# A nanobody against a Pseudarthrobacter STAS/SEC14 domain-containing protein

The binder covered a largely hydrophobic helical face on a STAS/SEC14 domain-containing protein from Pseudarthrobacter, along with a neighbouring strand and a tryptophan-bearing loop. The structures and binding effects described here were a prediction model's presumably sensible estimates, and none was measured.

Target sequence: MELNGQESNVVTIDLSRHGYLHVRWTPGAVVTATEATAMKSRAVEISSGRALPMLVEMSNLEWVGRRAREIFAAPWPLARMALVGASPVDEVIAIFYASQHDHSCPTRFFTSVDEAVTWLTE

Starting nanobody: EVQLQASGGGLVQAGGSLRLSCAASGSPDYYYILAWYRQSPGKERELVAKSGANEPTYADSVKGRFTISNDAAKNTVDLQMNSLKPEDTAVYYCNAFVLKFGDDYQEYYEVWGQGTQVTVSS

Backbone model:
Amino acid sequence: MELNGQESNVVTIDLSRHGYLHVRWTPGAVVTATEATAMKSRAVEISSGRALPMLVEMSNLEWVGRRAREIFAAPWPLARMALVGASPVDEVIAIFYASQHDHSCPTRFFTSVDEAVTWLTE
Amino acid sequence: EVQLQASGGGLVQAGGSLRLSCAASGSPDYYYILAWYRQSPGKERELVAKSGANEPTYADSVKGRFTISNDAAKNTVDLQMNSLKPEDTAVYYCNAFVLKFGDDYQEYYEVWGQGTQVTVSS
């Protein structure tokens, strides 16, 4: 499925040549239910439903809405999730995702993309 | 607003142990990064131990001797200090970086507990 506005102003997602999904949020993005749904749908489309590793560059998100947080917390087919951020806000958001009852994949927070990629590909 | 209540300081002989405890007031809508800092006279306040999204982190000078643990159900973070040395003499402060999620906003702020004196005699 092609998501109209997939190349929106707030998020991009693609498959890296190393086999992980690479999600990049625009610095200062506001993440609503619309953005969360679109991102998850695109991820499943790109992976063909396979459980791939995912790298998420949070990039100092402005805020993540309650519905968006619920959508991300729901189960989806991921092998590992690396969350990359620069701020305490990003880290606390990562704490939220790691605490979700239904979240089953290993999740870690990094302040360096290189460290995250190393962990995702080990 | 979140408040921190720290306890457990005191006078102890070198080689002894103390346990500091810090309780954060809060609700299910609050997420925390909890840490212990210390400050000796004439020196800058330094991080001792931090509970975060991943494994806890420690200052090199206390690694192997101090252990941070948190109880999410009680919103507490404890610092178990073993093999204390005179160099550990300082005022110890509990610190929290607090994130509260709302439906379409998030608030964050840093809060400090009152210091508790730890004195290690030789």
């Amino acid at each position: 499925m092609e998501l109209n506005g997939q190349e929106s102003n707030v998020v991009t997602i693609d498959l890296s040549r190393h086999g992980y999904l690479h999600v990049r949020w625009t610095p200062g993005a506001v993440v609503t239910a619309t953005e969360a749904t679109a991102m998850k749908s695109r991820a499943v489309e790109i992976s063909s439903g396979r459980a791939l590793p995912m790298l998420v560059e949070m990039s100092n998100l402005e805020w993540v809405g309650r519905r968006a947080r619920e959508i991300f917390a729901a189960p989806w087919p991921l092998a590992r999730m690396a969350l990359v951020g620069a701020s305490p806000v990003d880290e606390v958001i990562a704490i939220f995702y790691a605490s979700q009852h239904d979240h089953s994949c290993p999740t870690r927070f990094f302040t360096s993309v290189d460290e995250a990629v190393t962990w995702l590909t080990e | 607003e979140v408040q921190l209540q720290a306890s457990g300081g005191g006078l102890v002989q070198a080689g002894g142990s103390l346990r500091l405890s810090c309780a954060a007031s809060g609700s299910p809508d609050y997420y925390y990064i909890l840490a212990w800092y210390r400050q000796s006279p004439g020196k800058e306040r330094e991080l001792v131990a931090k509970s975060g999204a991943n494994e806890p982190t420690y200052a090199d000078s206390v690694k192997g001797r101090f252990t941070i643990s948190n109880d999410a159900a009680k919103n507490t973070v404890d610092l178990q200090m073993n093999s204390l040395k005179p160099e550990d003499t300082a005022v110890y402060y509990c610190n929290a970086f607090v994130l509260k999620f709302g439906d379409d906003y998030q608030e964050y702020y840093e809060v400090w507990g009152q210091g508790t004196q730890v004195t290690v005699s030789s």

Numbering runs sequentially along each chain, without antibody conventions. Initially, CDR1 and CDR3 lay over the target's helix from P88 to F96, CDR3 also reached its W63 loop, and CDR2 met its E91, R108 and F109. Every substitution was made in the binder, and each trial was compared with the parent sequence, the best design up to that point.

## The strand edge and CDR3 aromatics

In trial 1, A53S was predicted to be deleterious. The CDR2 alanine had rested against target F109, its backbone hydrogen-bonded to E91. Serine met I95 instead, and CDR3 lost contacts with target W63 and R66. A hydroxyl may have suited these nonpolar neighbours poorly.

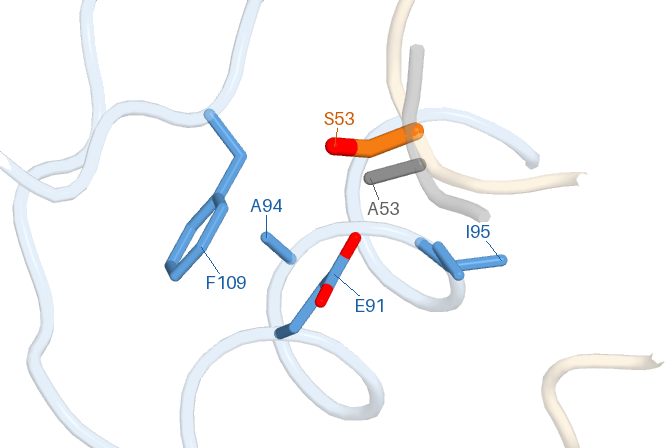
A53S near target E91, I95 and F109, with the old side chain gray, the new one orange and target residues blue. These views use one predicted model apiece and draw its polar contacts as dashes; the text follows the consensus of the predictions, so the two can differ.

Trial 2 combined F97V and F101Q, and the modelled interaction got weaker. In CDR3, F97 had covered target P88, V89 and V92, while F101 lay against R69 and F96. The variant could not be placed reliably, so loss of hydrophobic surface was only a plausible cause, attributable to neither substitution alone.

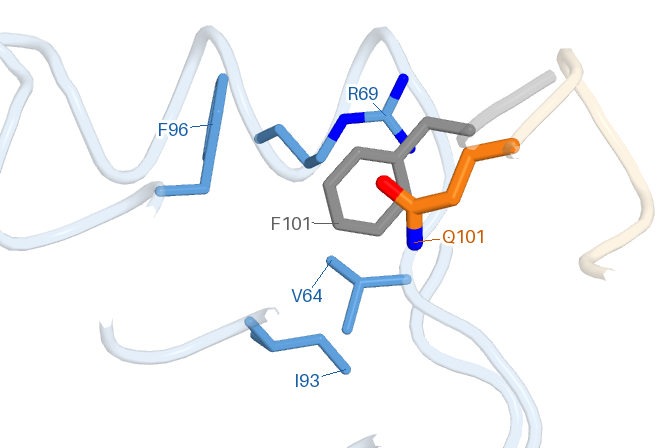
F101Q with target V64, R69, I93 and F96.

E55W, in trial 3, was predicted to destabilize the complex. The CDR2 glutamate had formed a salt bridge with target R108, which neutral tryptophan could not replace. The variant's position on the target was too uncertain to describe new contacts.

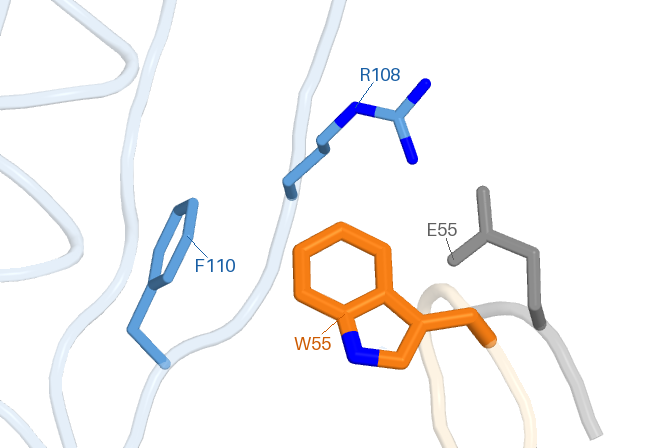
E55W beside target R108 and F110.

Trial 4 made F101L, which was predicted to be neutral. Leucine kept the contacts with target R69 and F96, suggesting that an aromatic ring was dispensable here. The parent sequence retained phenylalanine.

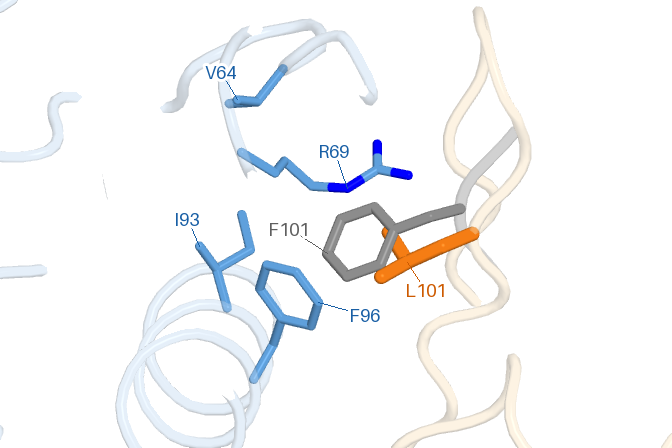
F101L among target V64, R69, I93 and F96.

With E55Q and Y105F in trial 5, the modelled interaction weakened. Glutamine lost the salt bridge to target R108 and found no consistent partner, while CDR3 position 105 only grazed W63 with either ring. The missing charge was the likelier cause, in keeping with E55W, though it was not isolated here.

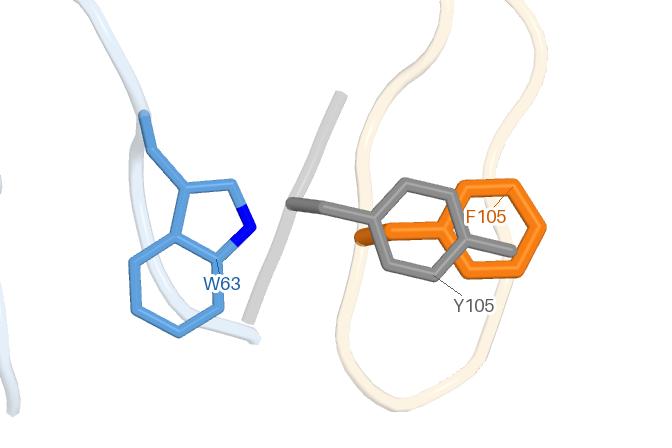
Y105F beside target W63.

A53F left predicted binding about the same in trial 6. Phenylalanine preserved the backbone bond to target E91 and spread across A94, I95, A98 and T107 to F109. Meanwhile CDR3 lost its hold on V89 and hydrogen bonds to R66 and R69, possibly offsetting that gain. Alanine stayed.

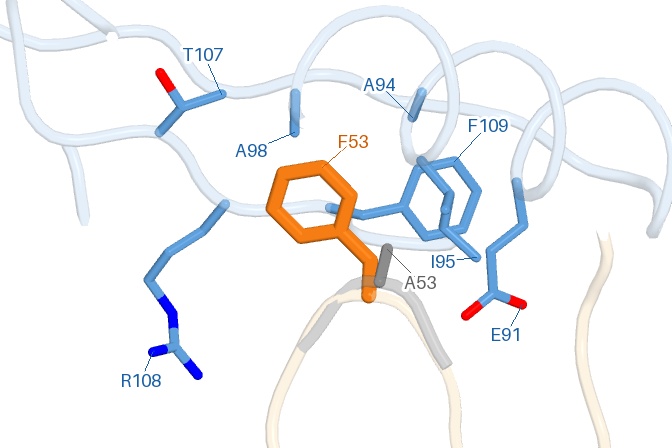
A53F with target E91, A94, I95, A98 and the stretch from T107 to F109.

## The helical face

Trial 7 introduced F97L, predicted to be deleterious. Where phenylalanine had covered target P88, V89 and V92, leucine merely brushed P88 and V92. Hydrophobicity alone seemed insufficient, and the ring's breadth probably mattered.

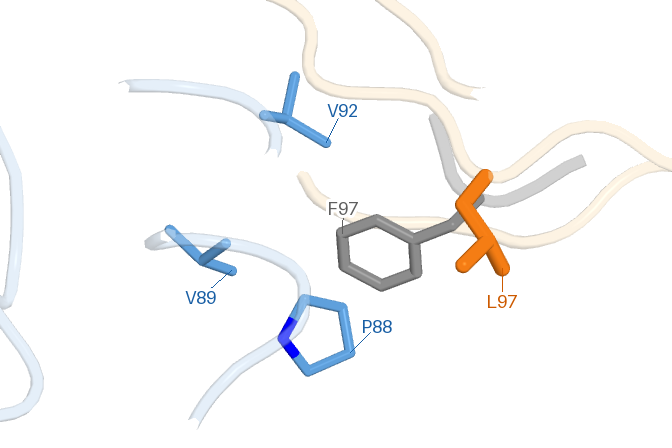
F97L facing target P88, V89 and V92.

Y31G and Y108I, paired in trial 8, were predicted to destabilize the complex. Glycine removed the CDR1 ring that had leaned on target F96, leaving only a faint contact with V92. Isoleucine in CDR3 still met V89, but binder F97 no longer did, and A53 picked up I95. Uncovering F96 may have been costly, although either substitution could have contributed.

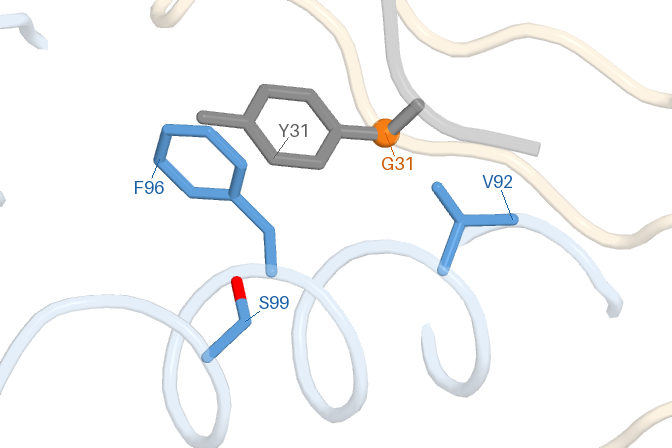
Y31G with target V92, F96 and S99.

## The W63 loop and adjoining helix

In trial 9, D104Y made the modelled interaction stronger. The CDR3 aspartate had lain against target W63, whereas tyrosine hardly reached it. Binder Y108 gained contacts with V92 and I93, while G102 and D103 lost hydrogen bonds to R69 and R66. Any benefit therefore looked indirect, perhaps from CDR3 settling differently on the helix. Y104 was carried forward.

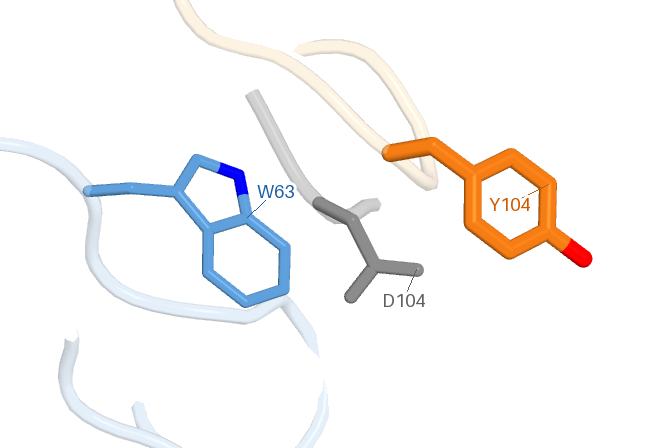
D104Y near target W63.

Trial 10 added I33L and Q106M, which together were predicted to stabilize the complex. In CDR3, methionine traded glutamine's hydrogen bond to the target V64 backbone for nonpolar contact with V64, while staying against W63. In CDR1, leucine kept P88, E91 and I95 but lost V92, as did binder F97 and Y108; F97 also left V89. A flexible hydrophobic side chain plausibly suited the loop, but the credit could not be divided. Both entered the parent sequence.

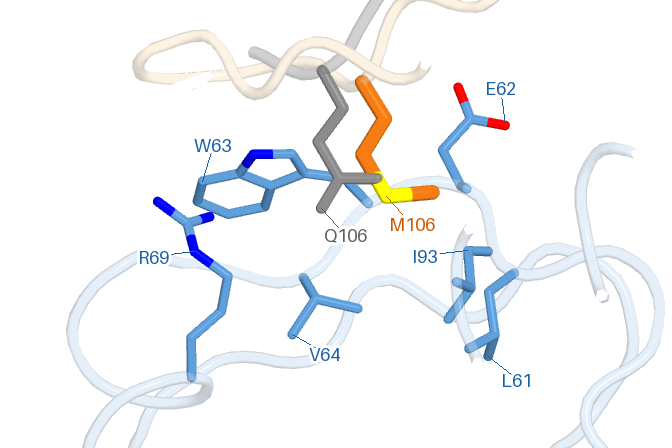
Q106M with target L61 to V64, R69 and I93.

The modelled interaction got weaker with Y32I and D103W in trial 11. CDR1 position 32 skimmed target V92 and I95 before and after. In CDR3, tryptophan stayed at the fringe of W63 and lost aspartate's slight contact with R66. Removing a negative charge near that arginine might have mattered, but such marginal contacts explained little.

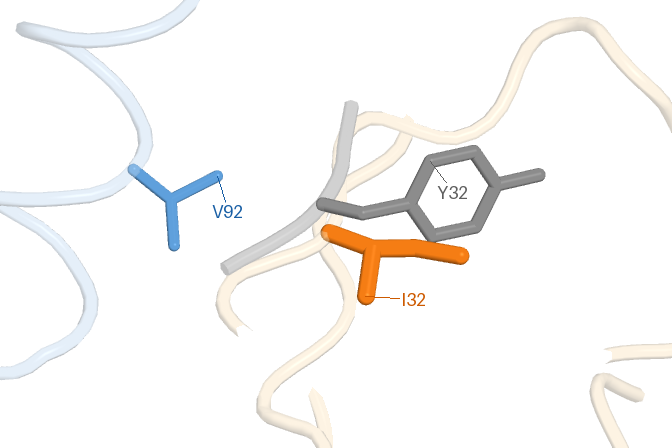
Y32I near target V92.

Trial 12 brought L33I and Y108H, a pair predicted to be beneficial. The restored isoleucine regained target V92 in place of I95, and histidine met V89 as tyrosine had. Binder F97 recovered V89 and V92, and M106 reached I93. Fuller coverage of the helix may have driven the gain, though neither substitution was tested alone. Both were kept.

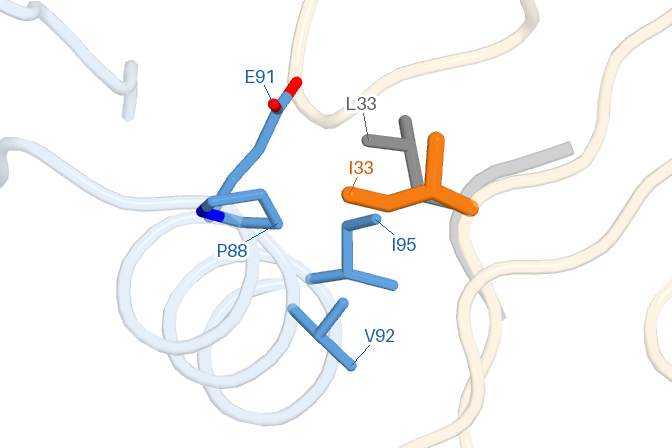
L33I against target P88, E91, V92 and I95.

## The rim and centre of the interface

F101M with G102A, in trial 13, was predicted to destabilize the complex. Methionine still met target R69 and F96. The backbone hydrogen bond at position 102 moved from W63 to R69, and binder D103 came against R66. Losing glycine's flexibility could have reshaped CDR3, but the contacts did not single out a cause.

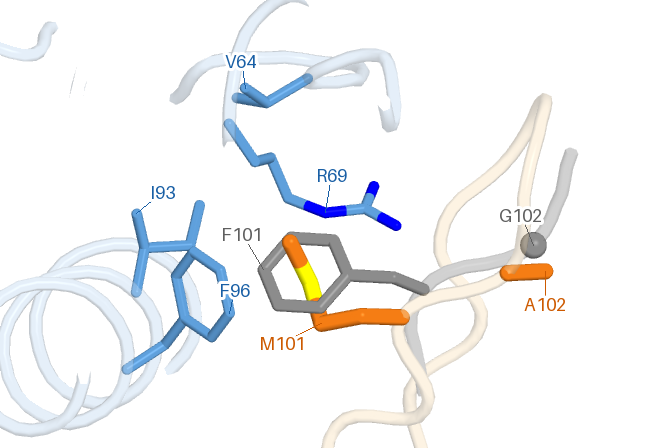
F101M and G102A with target V64, R69, I93 and F96.

In trial 14, A53H was predicted to be strongly deleterious. Alanine had nestled among target E91, I95 and F109, with its backbone bonded to E91. Histidine gave these up for contact with R108 and a hydrogen bond to the T107 backbone. Since phenylalanine had been tolerated in an earlier parent sequence and serine had not, polarity looked a likelier problem than size.

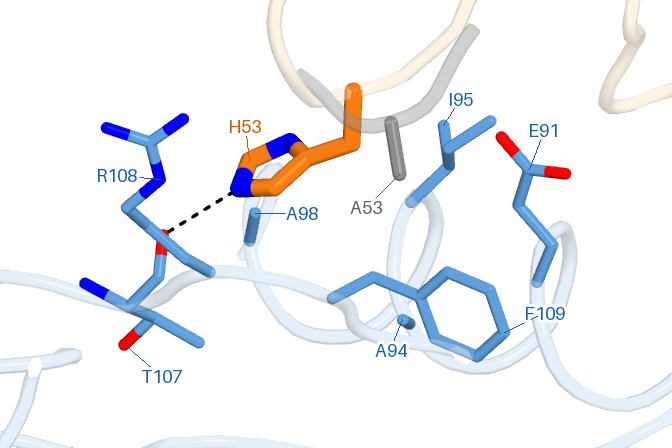
A53H with target E91, I95, T107, R108 and F109.

Trial 15 combined L99N and G102T, and the modelled interaction became much weaker. Leucine in CDR3 had bridged target V92 and I93, whereas asparagine reached only V92. Threonine lost the backbone bond to W63, barely approaching it or R69, and binder A53 lost side-chain contact with E91. Either a polar amide on the hydrophobic helix or a stiffer loop could have been responsible.

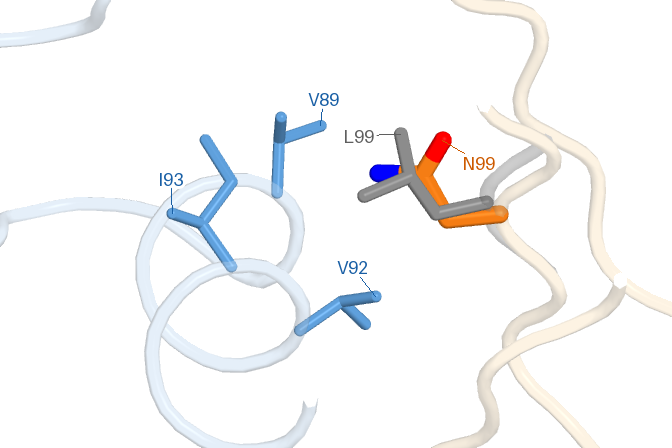
L99N facing target V89, V92 and I93.

Y31F and F97M were predicted to destabilize the complex greatly in trial 16. Position 31 still met target F96, but methionine covered only P88 and V92, missing V89. Binder I33 also lost P88, and G102 its bond to W63. This echoed F97L, although removal of the Y31 hydroxyl could have contributed.

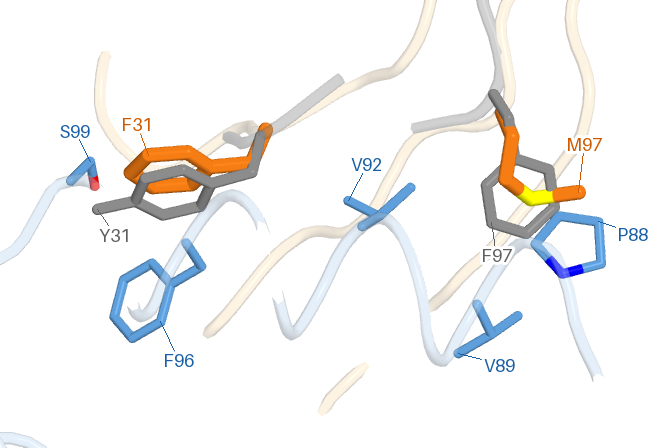
F97M and Y31F with target P88, V89, V92, F96 and S99.

## What this surface wants

The best design came from trial 12 and differed from the start by D104Y, Q106M and Y108H. Its predicted binding was far stronger than the starting nanobody's, with moderate confidence in the modelled interface.

Final nanobody: EVQLQASGGGLVQAGGSLRLSCAASGSPDYYYILAWYRQSPGKERELVAKSGANEPTYADSVKGRFTISNDAAKNTVDLQMNSLKPEDTAVYYCNAFVLKFGDYYMEHYEVWGQGTQVTVSS

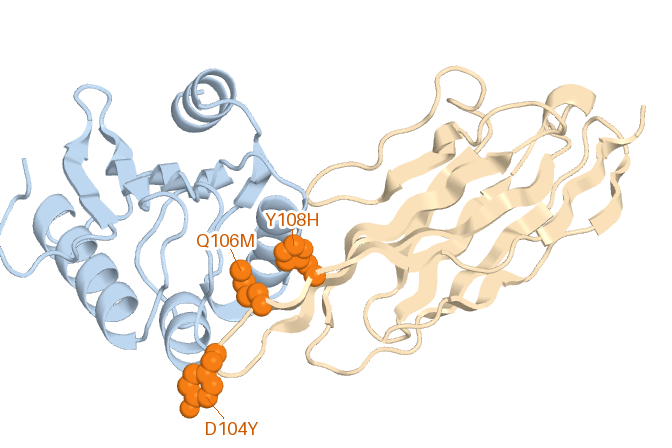
The whole final complex, with the target pale blue, the binder pale orange and side chains that differ from the start as orange spheres.

The predictions favored broad, mostly hydrophobic coverage of the target's helix: binder I33 and F97 over P88 and V92, F97 and H108 on V89, L99 across V92 and I93, and Y31 and F101 against F96. Position 97 did best as phenylalanine, whereas 101 also accepted leucine.

At the strand edge, the preferred arrangement paired binder K50 with target E91 and binder E55 with target R108, with N54 bonded to the F109 backbone and a nonpolar residue at 53. Near target W63, the favored CDR3 carried glycine at 102, tyrosine at 104 and methionine at 106, though only Y104 was tested alone.

The predictions argued against serine or histidine at 53, losing the charge at 55, and smaller or aliphatic side chains at 97. On evidence from paired substitutions only, they also discouraged removing the ring at 31, making 99 polar or replacing G102.